# Designing a minibinder against a Desulfuromonas response regulator

The surface covered by the binder centers on one helix of the target, a two-component system response regulator from Desulfuromonas sp. It also takes in the loop leading into that helix and a neighboring loop from later in the chain. The binder has 91 residues, and its first two helices face this patch.

Target sequence, possibly a single domain of the protein: MERSRWPGMVRQLMAKTVLVVDDSASTRQTVTFVLGRSGYSVVAAIDGIDALRKIAEEPIDLIVTEVNMPNLSGVDFVEEVRKSEGCVDIPVIVLTIENDQKVRKRMKQLDCADWLEKPLKTESLLSSVESALANSGGKH

Starting binder: PSAEEAREEARRLMERLRALAEEWLSEPDPLKHLDDVIQFVRVVLDVYEEDPEVTEEDIRRLRAFLEALEEYREKGGAPPEALLEALEELA

Structure prediction before any mutation:
């Protein structure tokens, strides 16, 4: 019989950490609200530079990122992630209003797991995160 | 969570939303992220309208804020007085 005294500890050990990267405070809060209620741990970053710092500071299991951000764009950020040992395989989901096909093709070449358009649909985000995490657990 | 935990979570969210909206309105161009603010409020409303532990007063405040945000989107320019009033009542 598992100890019910530590439900929070068991959930934390099994919780996946999602990094949301967006210069919009509201989008960071939306993703945090949606994923937090489903049991994910959410870390927020305001741009690609901040995101790279967060990745260096703690383990990240999945990234949700905008494309158009100041300082370091989403494309440049993902390029840096894919170059770095230890994080090259982190699943990336794009969440953006951007619809330029060249950008979309570039993100696919960078092995982004999904491309979600704003405005955010809660079910789409949850399904995309769940699917991307399931695929990464069995692959390199 | 318990009824009291759910109410406290909602109260904290309303306080965070108010703080977030105050910071957003102080930006040089609030219209830049207005659609993201609207989306956040809509997502929260969709969840809270189905939650029996969230008070009708909080839902009413969120709806009023959403309506004021949508009016701002239609008119542009400076934030309308109704938006500032709705923000002040959030928490």
């Amino acid at each position: 019989m598992e100890r019910s005294r530590w439900p929070g500890m068991v959930r934390q050990l099994m919780a996946k950490t999602v990094l949301v990267v967006d210069d919009s405070a509201s989008t960071r809060q939306t993703v945090t609200f949606v994923l937090g209620r489903s049991g994910y741990s959410v870390v927020a970053a305001i741009d690609g530079i901040d995101a790279l710092r967060k990745i260096a500071e703690e383990p990240i299991d999945l990234i949700v990122t905008e494309v158009n951000m100041p300082n370091l764009s989403g494309v440049d950020f993902v390029e840096e992630v894919r170059k770095s040992e230890g994080c090259v395989d982190i699943p990336v989901i794009v969440l953006t209003i951007e619809n330029d096909q060249k950008v979309r093709k570039r993100m696919k070449q960078l092995d982004c797991a999904d491309w979600l358009e704003k405005p955010l649909k809660t079910e789409s985000l949850l399904s995309s995160v769940e699917s991307a995490l399931a695929n990464s657990g069995g692959k390199h | 969570p318990s009824a009291e935990e759910a109410r406290e979570e909602a109260r904290r969210l309303m306080e965070r939303l108010r703080a977030l909206a105050e910071e957003w309105l102080s930006e040089p161009d609030p219209l830049k992220h207005l659609d993201d603010v609207i989306q956040f409020v809509r997502v929260v409303l969709d969840v809270y309208e189905e939650d029996p532990e969230v008070t009708e007063e909080d839902i009413r405040r969120l709806r009023a804020f959403l309506e004021a945000l949508e009016e701002y989107r239609e008119k542009g320019g400076a934030p309308p007085e109704a938006l500032l009033e709705a923000l002040e009542e959030l928490a």

Every structure described here, and every gain, loss or tie in binding, is a computational estimate rather than a measurement. All edits are to the binder. Each mutant is made from and compared with the current lead, which at first is the starting design.

1. Phenylalanine in place of Leu13, arginine in place of Leu20 and alanine in place of Val37 are predicted to destabilize the complex greatly. In the first helix, Leu20 rests against target Ala25, Ser26 and Gln29, whereas arginine only grazes Gln29. Phe13 keeps its contact with target Phe33, but Ala37 loses a faint one with target Ser26. The binder shifts, and its Asp36 loses hydrogen bonds to target Ser24 and Thr27, a plausible source of the penalty.

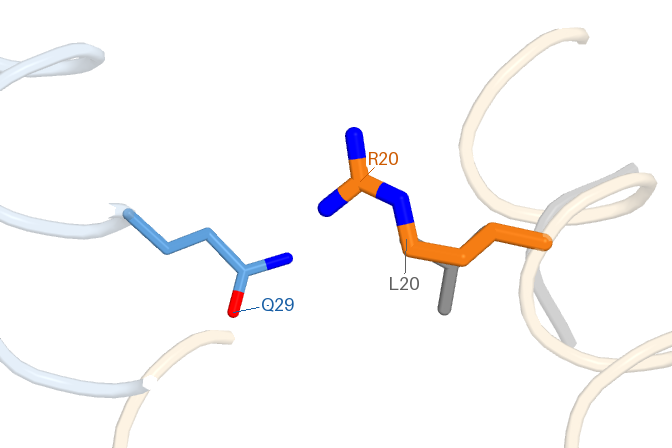
Arginine in place of Leu20 near target Gln29, with the old binder laid onto the new pose, the old side chain gray, the new one orange and target residues blue. Each close-up shows one of several predicted models, with close polar atoms joined by dashes; the discussion ignores those that don't recur across predictions.

2. With serine in place of Asp36, predicted binding is weaker. This second-helix aspartate hydrogen-bonds to target Ser24 and Thr27 and forms a salt bridge with target Lys118. Serine, shorter and uncharged, only brushes the site, which suggests that the carboxylate's reach and charge both matter.

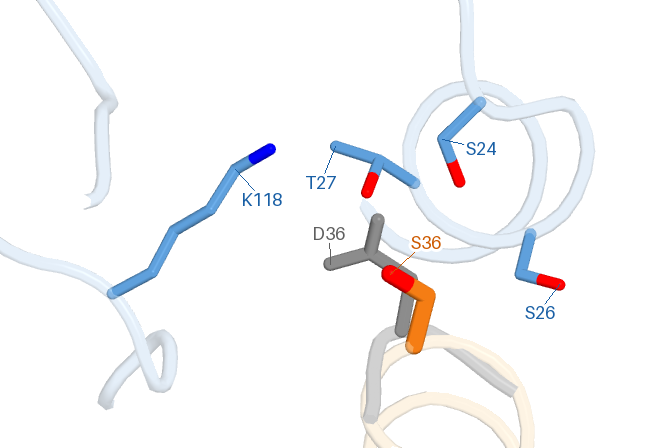
Serine in place of Asp36, with target Ser24, Ser26, Thr27 and Lys118.

3. Serine in place of Gln39 is predicted to stabilize the complex. Glutamine lies against target Pro119 and Leu120 and hydrogen-bonds to the Leu120 backbone, while serine makes only glancing contact with this loop. The contacts do not explain the gain, although a smaller side chain may fit more easily here. This mutant becomes the current lead.

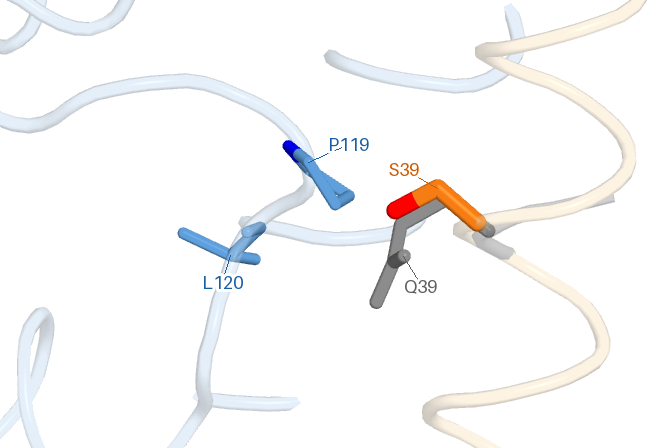
Serine in place of Gln39, beside target Pro119 and Leu120.

4. Alanine in place of Val47 leaves predicted binding about the same. Valine touches target Phe33 and Arg37, and alanine keeps only the former, so the arginine contact appears to contribute little. The current lead retains valine.

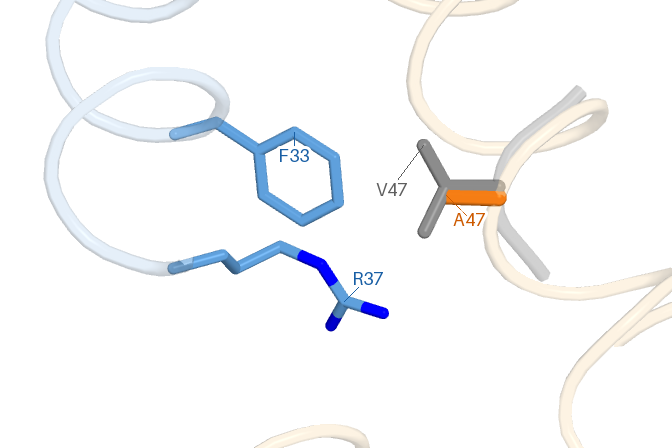
Alanine in place of Val47, with target Phe33 and Arg37.

5. Predicted binding is much weaker with alanine in place of Val41, glutamate in place of Asp46 and alanine in place of Val47. Position 41 has no lasting target contact either way, and Glu46 just reaches target Thr122. Binder Val44 and Tyr48 lose target Phe33, and binder Asp51 loses its salt bridge to target Arg37. Since Ala47 is neutral alone, the other edits are the likelier cause, perhaps by unsettling the second helix.

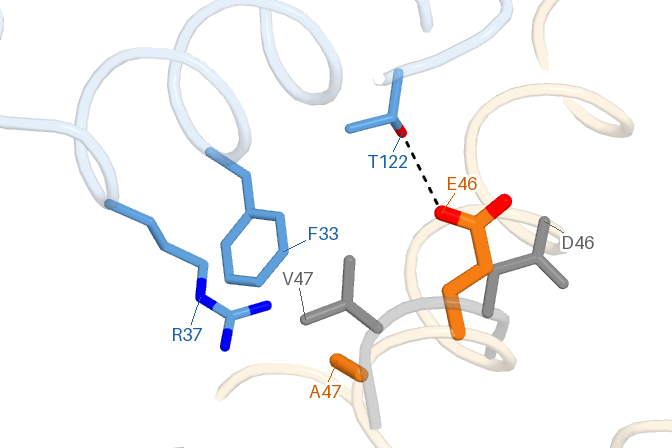
Alanine in place of Val47 and glutamate in place of Asp46, with target Phe33, Arg37 and Thr122.

6. Methionine in place of Leu20, alanine in place of His33, leucine in place of Phe40 and isoleucine in place of Val47 are predicted to destabilize the complex severely. The mutant cannot be placed reliably on the target, so its contacts are unknown. The original residues span the patch, from His33 against target Asp23 and Ser24 to Val47 against target Phe33 and Arg37, and no single edit can be blamed.

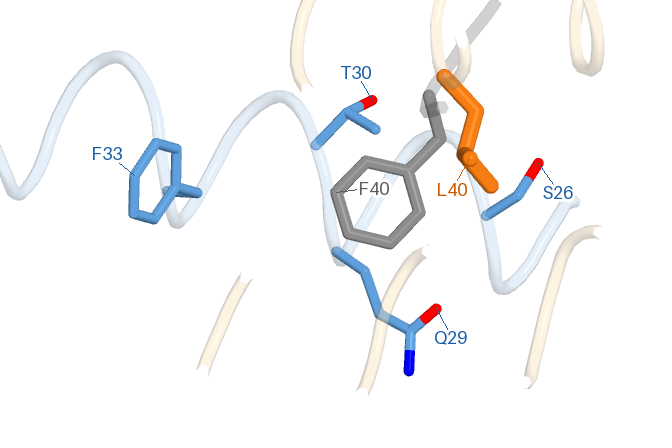
Leucine in place of Phe40, with target Ser26, Gln29, Thr30 and Phe33.

7. With valine in place of Leu20, leucine in place of Phe40 and tyrosine in place of Val44, predicted binding is stronger. Val20 preserves the old contacts, and Leu40 adds target Ser26 to Gln29 and Thr30. Tyr44 still lies against target Phe33 and also hydrogen-bonds to Gln29, a fitting role for an aromatic ring with a polar tip. Binder Arg16 now meets target Gln29, and binder Glu23 meets target Ala25 and forms a salt bridge with Arg28, although binder Asp51 loses its bridge. The edits share the credit and all enter the current lead.

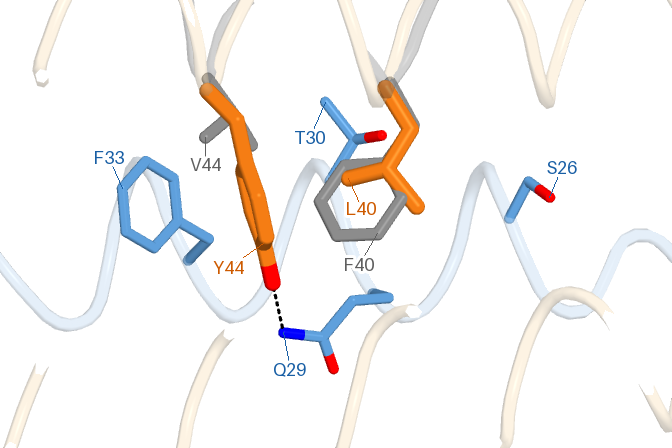
Leucine in place of Phe40 and tyrosine in place of Val44, with target Ser26, Gln29, Thr30 and Phe33.

8. Valine in place of Ala6, alanine in place of Glu9, glutamate in place of Leu13 and methionine in place of Val37 are predicted to stabilize the complex. Positions 6 and 9 make no steady contact with the target. Glu13 and Met37 touch target Phe33 and Ser26 respectively, as their predecessors do, while binder Val20 slips off Ser26. Nothing in these contacts accounts for the gain. All four edits are carried forward.

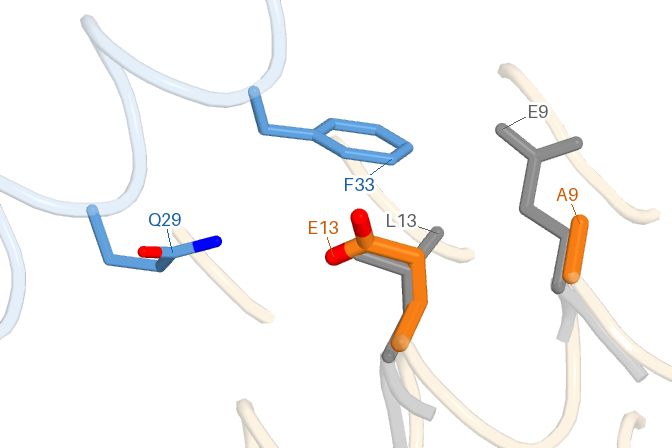
Glutamate in place of Leu13 and alanine in place of Glu9, with target Gln29 and Phe33.

9. Asparagine in place of Asp36, arginine in place of Met37 and leucine in place of Tyr44 make predicted binding far weaker. No dependable model of the complex emerges. Asparagine cannot form the salt bridge to target Lys118, leucine cannot hydrogen-bond to target Gln29, and arginine brings a charge next to target Ser26. Any of these could contribute.

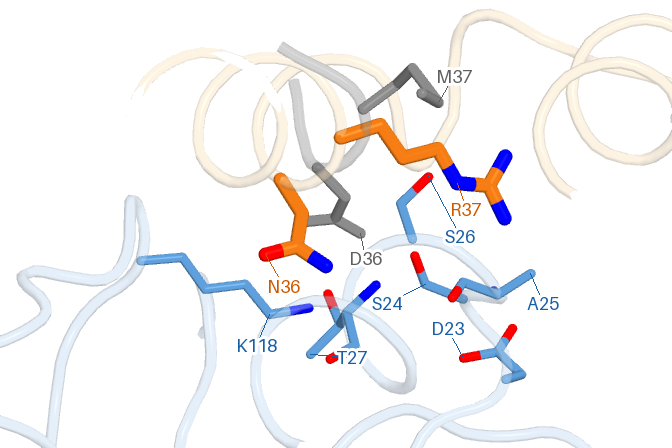
Asparagine in place of Asp36 and arginine in place of Met37, laid onto the earlier pose near target Ser24, Ser26, Thr27 and Lys118.

10. A large destabilization is predicted for tyrosine in place of Val20, tyrosine in place of His33 and glutamate in place of Val47. Tyr20 loses target Ala25, and Glu47 loses target Arg37. Tyr33 keeps a hydrogen bond to target Asp23, but the salt bridges from binder Glu23 to target Arg28 and binder Lys32 to target Asp23 disappear. The larger rings may crowd this end of the interface, and new bridges to Arg37 from binder Glu13 and Asp51 do not compensate.

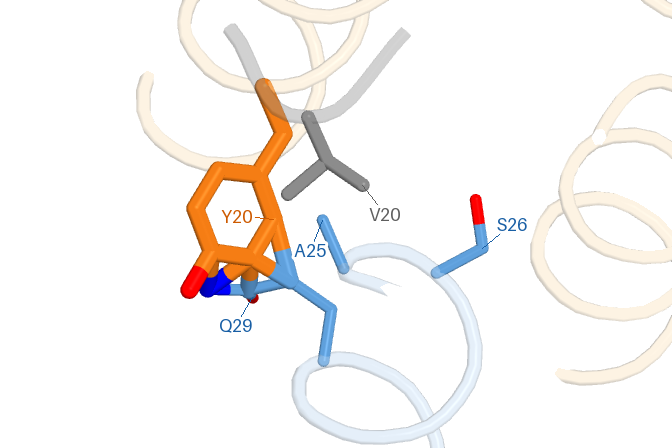
Tyrosine in place of Val20, with target Ala25, Ser26 and Gln29.

11. With alanine in place of Glu13, isoleucine in place of Arg16, alanine in place of Val47 and glutamate in place of Ala78, predicted binding is essentially unchanged. Ala13 only skims target Phe33, Ile16 maintains the contact with target Gln29, and Ala47 again gives up target Arg37. Position 78 lies in a loop with no steady target contact. These sites appear tolerant, and the current lead stands.

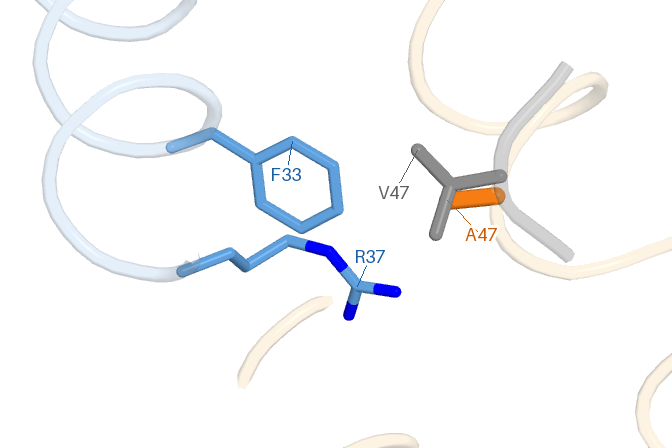
Alanine in place of Val47, shown against target Phe33 and Arg37.

12. Aspartate in place of Glu13, valine in place of Glu27, leucine in place of Met37 and glutamate in place of Tyr44 are predicted to destabilize the complex sharply. The binder's position becomes uncertain. Exchanging the Tyr44 ring for a charge beside target Phe33 is a plausible cause, but the other edits, near target Phe33, Asp23 and Ser26, cannot be excluded.

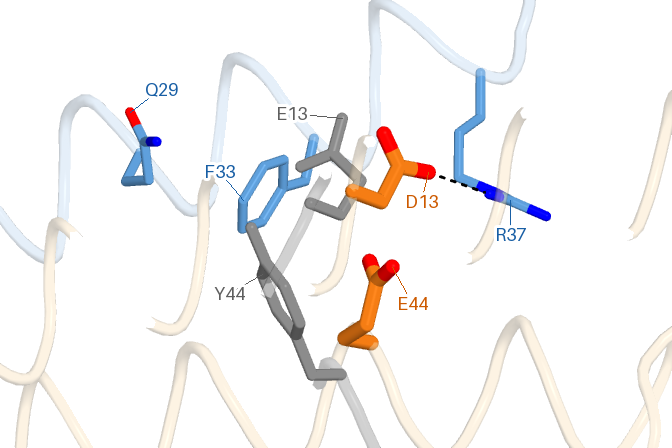
Aspartate in place of Glu13 and glutamate in place of Tyr44, with target Gln29, Phe33 and Arg37.

13. Predicted binding is much weaker with phenylalanine in place of His33, serine in place of Asp36 and tryptophan in place of Tyr44. Both new rings stay against the target but lose the hydrogen bonds, to target Asp23 and Gln29 respectively. Ser36 again lacks the aspartate's polar network, and binder Glu23 and Lys32 lose their salt bridges. Gains at target Arg37 and a hydrogen bond from binder Arg16 to target Gln29 apparently cannot replace these interactions.

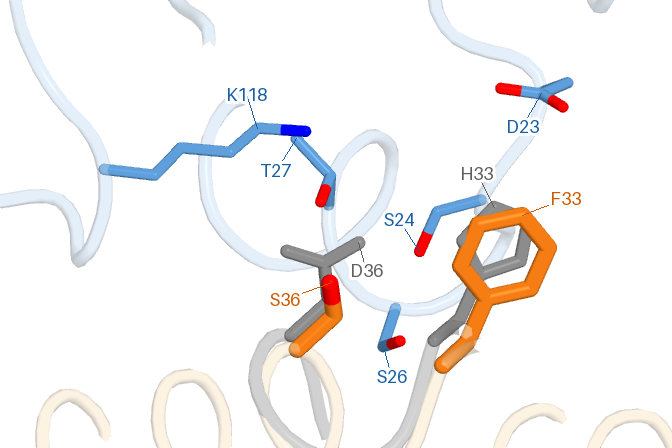
Serine in place of Asp36 and phenylalanine in place of His33, with target Asp23, Ser24, Thr27 and Lys118.

14. Phenylalanine in place of Glu23, arginine in place of Glu27 and isoleucine in place of Met37 are predicted to destabilize the complex markedly. None of the new residues holds a target contact. The salt bridge to target Arg28 is gone, and binder Lys32 and His33 release target Asp23. Arg27, in the loop between the helices, may also be repelled by Arg28. Once more, new contacts with target Arg37 fail to offset the losses.

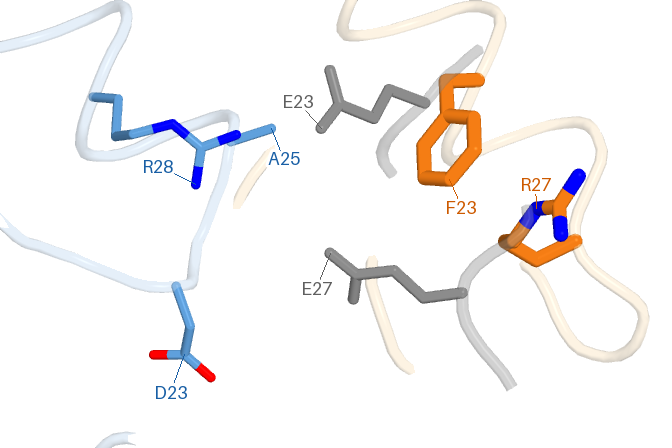
Phenylalanine in place of Glu23 and arginine in place of Glu27, with target Asp23, Ala25 and Arg28.

15. With isoleucine in place of Val20, phenylalanine in place of His33 and arginine in place of Val43, predicted binding is far weaker. The mutant finds no well-defined position. Val43 sits against target Thr30 and Phe33, where a long, charged side chain probably fits poorly. Phenylalanine also cannot supply the histidine's hydrogen bond to target Asp23, so the cause remains unresolved.

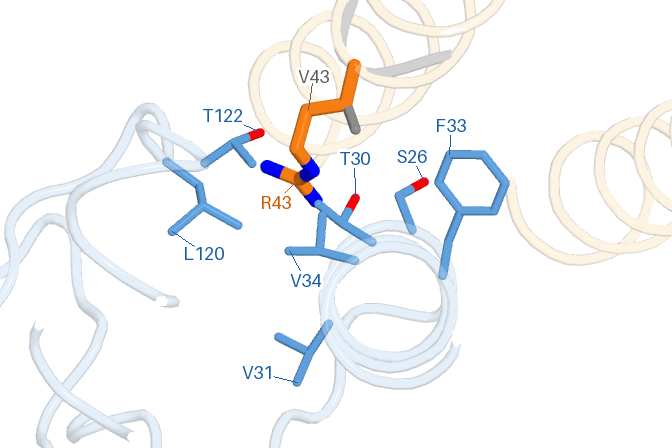
Arginine in place of Val43, laid onto the earlier pose near target Thr30, Phe33, Val34 and Leu120.

16. Valine in place of Leu40, isoleucine in place of Val43 and alanine in place of Val47 have little net effect on predicted binding. Val40 keeps target Ser26, Gln29 and Thr30. Ile43 and Ala47 keep target Phe33 while losing Thr30 and Arg37 respectively, and binder Glu13 gains a salt bridge to Arg37. These sites seem to accept modest changes in nonpolar size. The edits are not kept.

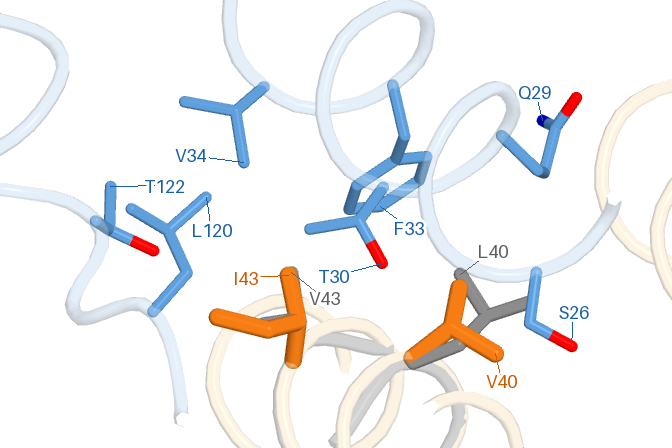
Isoleucine in place of Val43 and valine in place of Leu40, with target Ser26, Gln29, Thr30 and Phe33.

17. Leucine in place of Glu13, phenylalanine in place of Arg16, proline in place of Glu23 and leucine in place of Glu27 make predicted binding much weaker. Leu13 and Phe16 retain target Phe33 and Gln29, but Pro23 and Leu27 leave the target, and binder Val20, His33 and Met37 also lose contacts. Proline removes the salt bridge to target Arg28 and may distort the first helix.

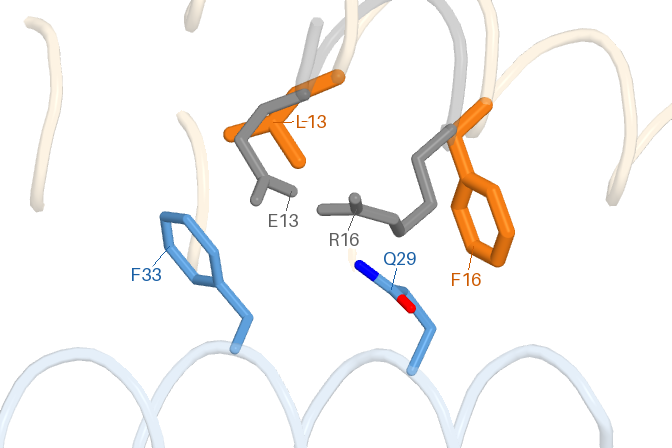
Leucine in place of Glu13 and phenylalanine in place of Arg16, with target Gln29 and Phe33.

18. Glycine in place of Glu13, aspartate in place of Arg16, serine in place of Asp36 and histidine in place of Tyr44 are predicted to destabilize the complex. Gly13 loses target Phe33, Asp16 scarcely reaches target Gln29, and His44 keeps Phe33 without the hydrogen bond to Gln29. Ser36 bonds to target Thr27 but not to Ser24 or Lys118, consistent with its penalty as a lone edit.

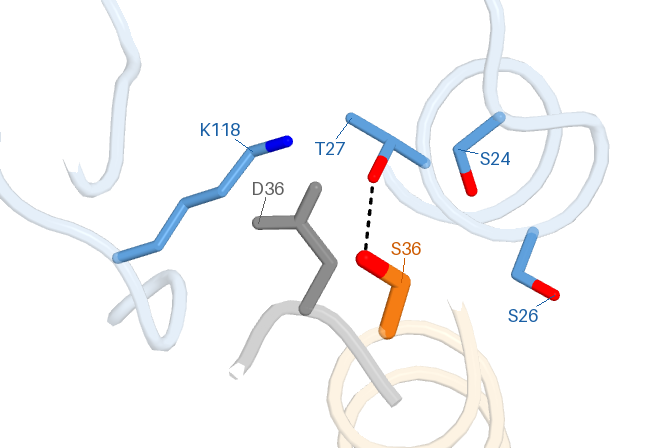
Serine in place of Asp36, shown beside target Ser24, Ser26, Thr27 and Lys118.

19. Predicted binding is weaker with threonine in place of Glu23, glutamine in place of Val43 and phenylalanine in place of Tyr48. Thr23 keeps target Ala25 but loses the Arg28 salt bridge. Gln43 trades target Thr30 and Phe33 for hydrogen bonds to Thr122 and the Leu120 backbone. Phe48 leaves target Phe33 for Trp6, and the start of the binder also meets target Trp6 and Met9. The new contacts seem a poor exchange for the old.

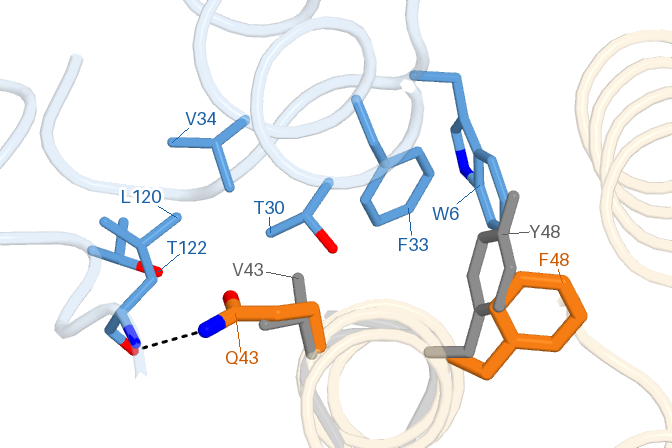
Glutamine in place of Val43 and phenylalanine in place of Tyr48, with the old binder laid onto the new pose near target Trp6, Phe33, Leu120 and Thr122.

The best design overall is mutant 8, which also carries the edits of mutants 3 and 7. Its interface is modeled with confidence, and its predicted binding is far stronger than that of the starting design.

Final binder: PSAEEVREAARREMERLRAVAEEWLSEPDPLKHLDDMISLVRVYLDVYEEDPEVTEEDIRRLRAFLEALEEYREKGGAPPEALLEALEELA

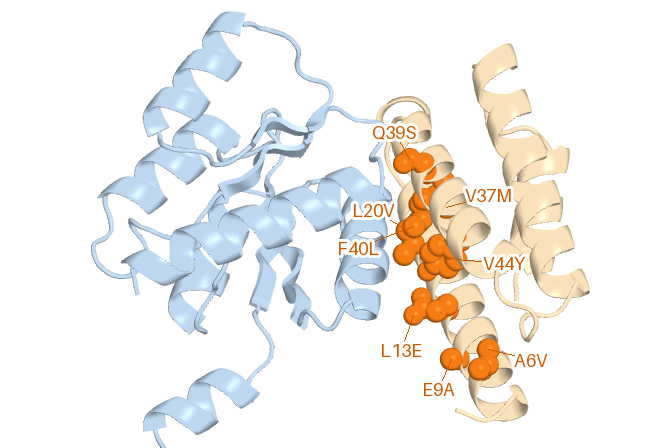
The whole final complex, with the target pale blue, the binder pale orange and side chains that differ from the start as orange spheres.

The predictions favor a binder that combines polar anchors at one end of the target helix with nonpolar cover along its length. The best-supported anchor is binder Asp36, whose carboxylate engages target Ser24, Thr27 and Lys118 despite the nearby like charge of target Asp22. Evidence from combined edits also favors binder Glu23 opposite target Arg28, and binder Lys32 and His33 opposite target Asp23.

Along the helix, the predictions favor compact nonpolar side chains at binder positions 20, 40 and 43, methionine at 37, and a tyrosine at 44 that both covers target Phe33 and hydrogen-bonds to Gln29. Serine is preferred to glutamine at binder position 39, while positions 13, 16 and 47 allow some variation. They argue against removing the charge at 36 or 23, putting arginine or tyrosine at 20, making 43 polar, or giving up the polar anchors for contacts with target Arg37.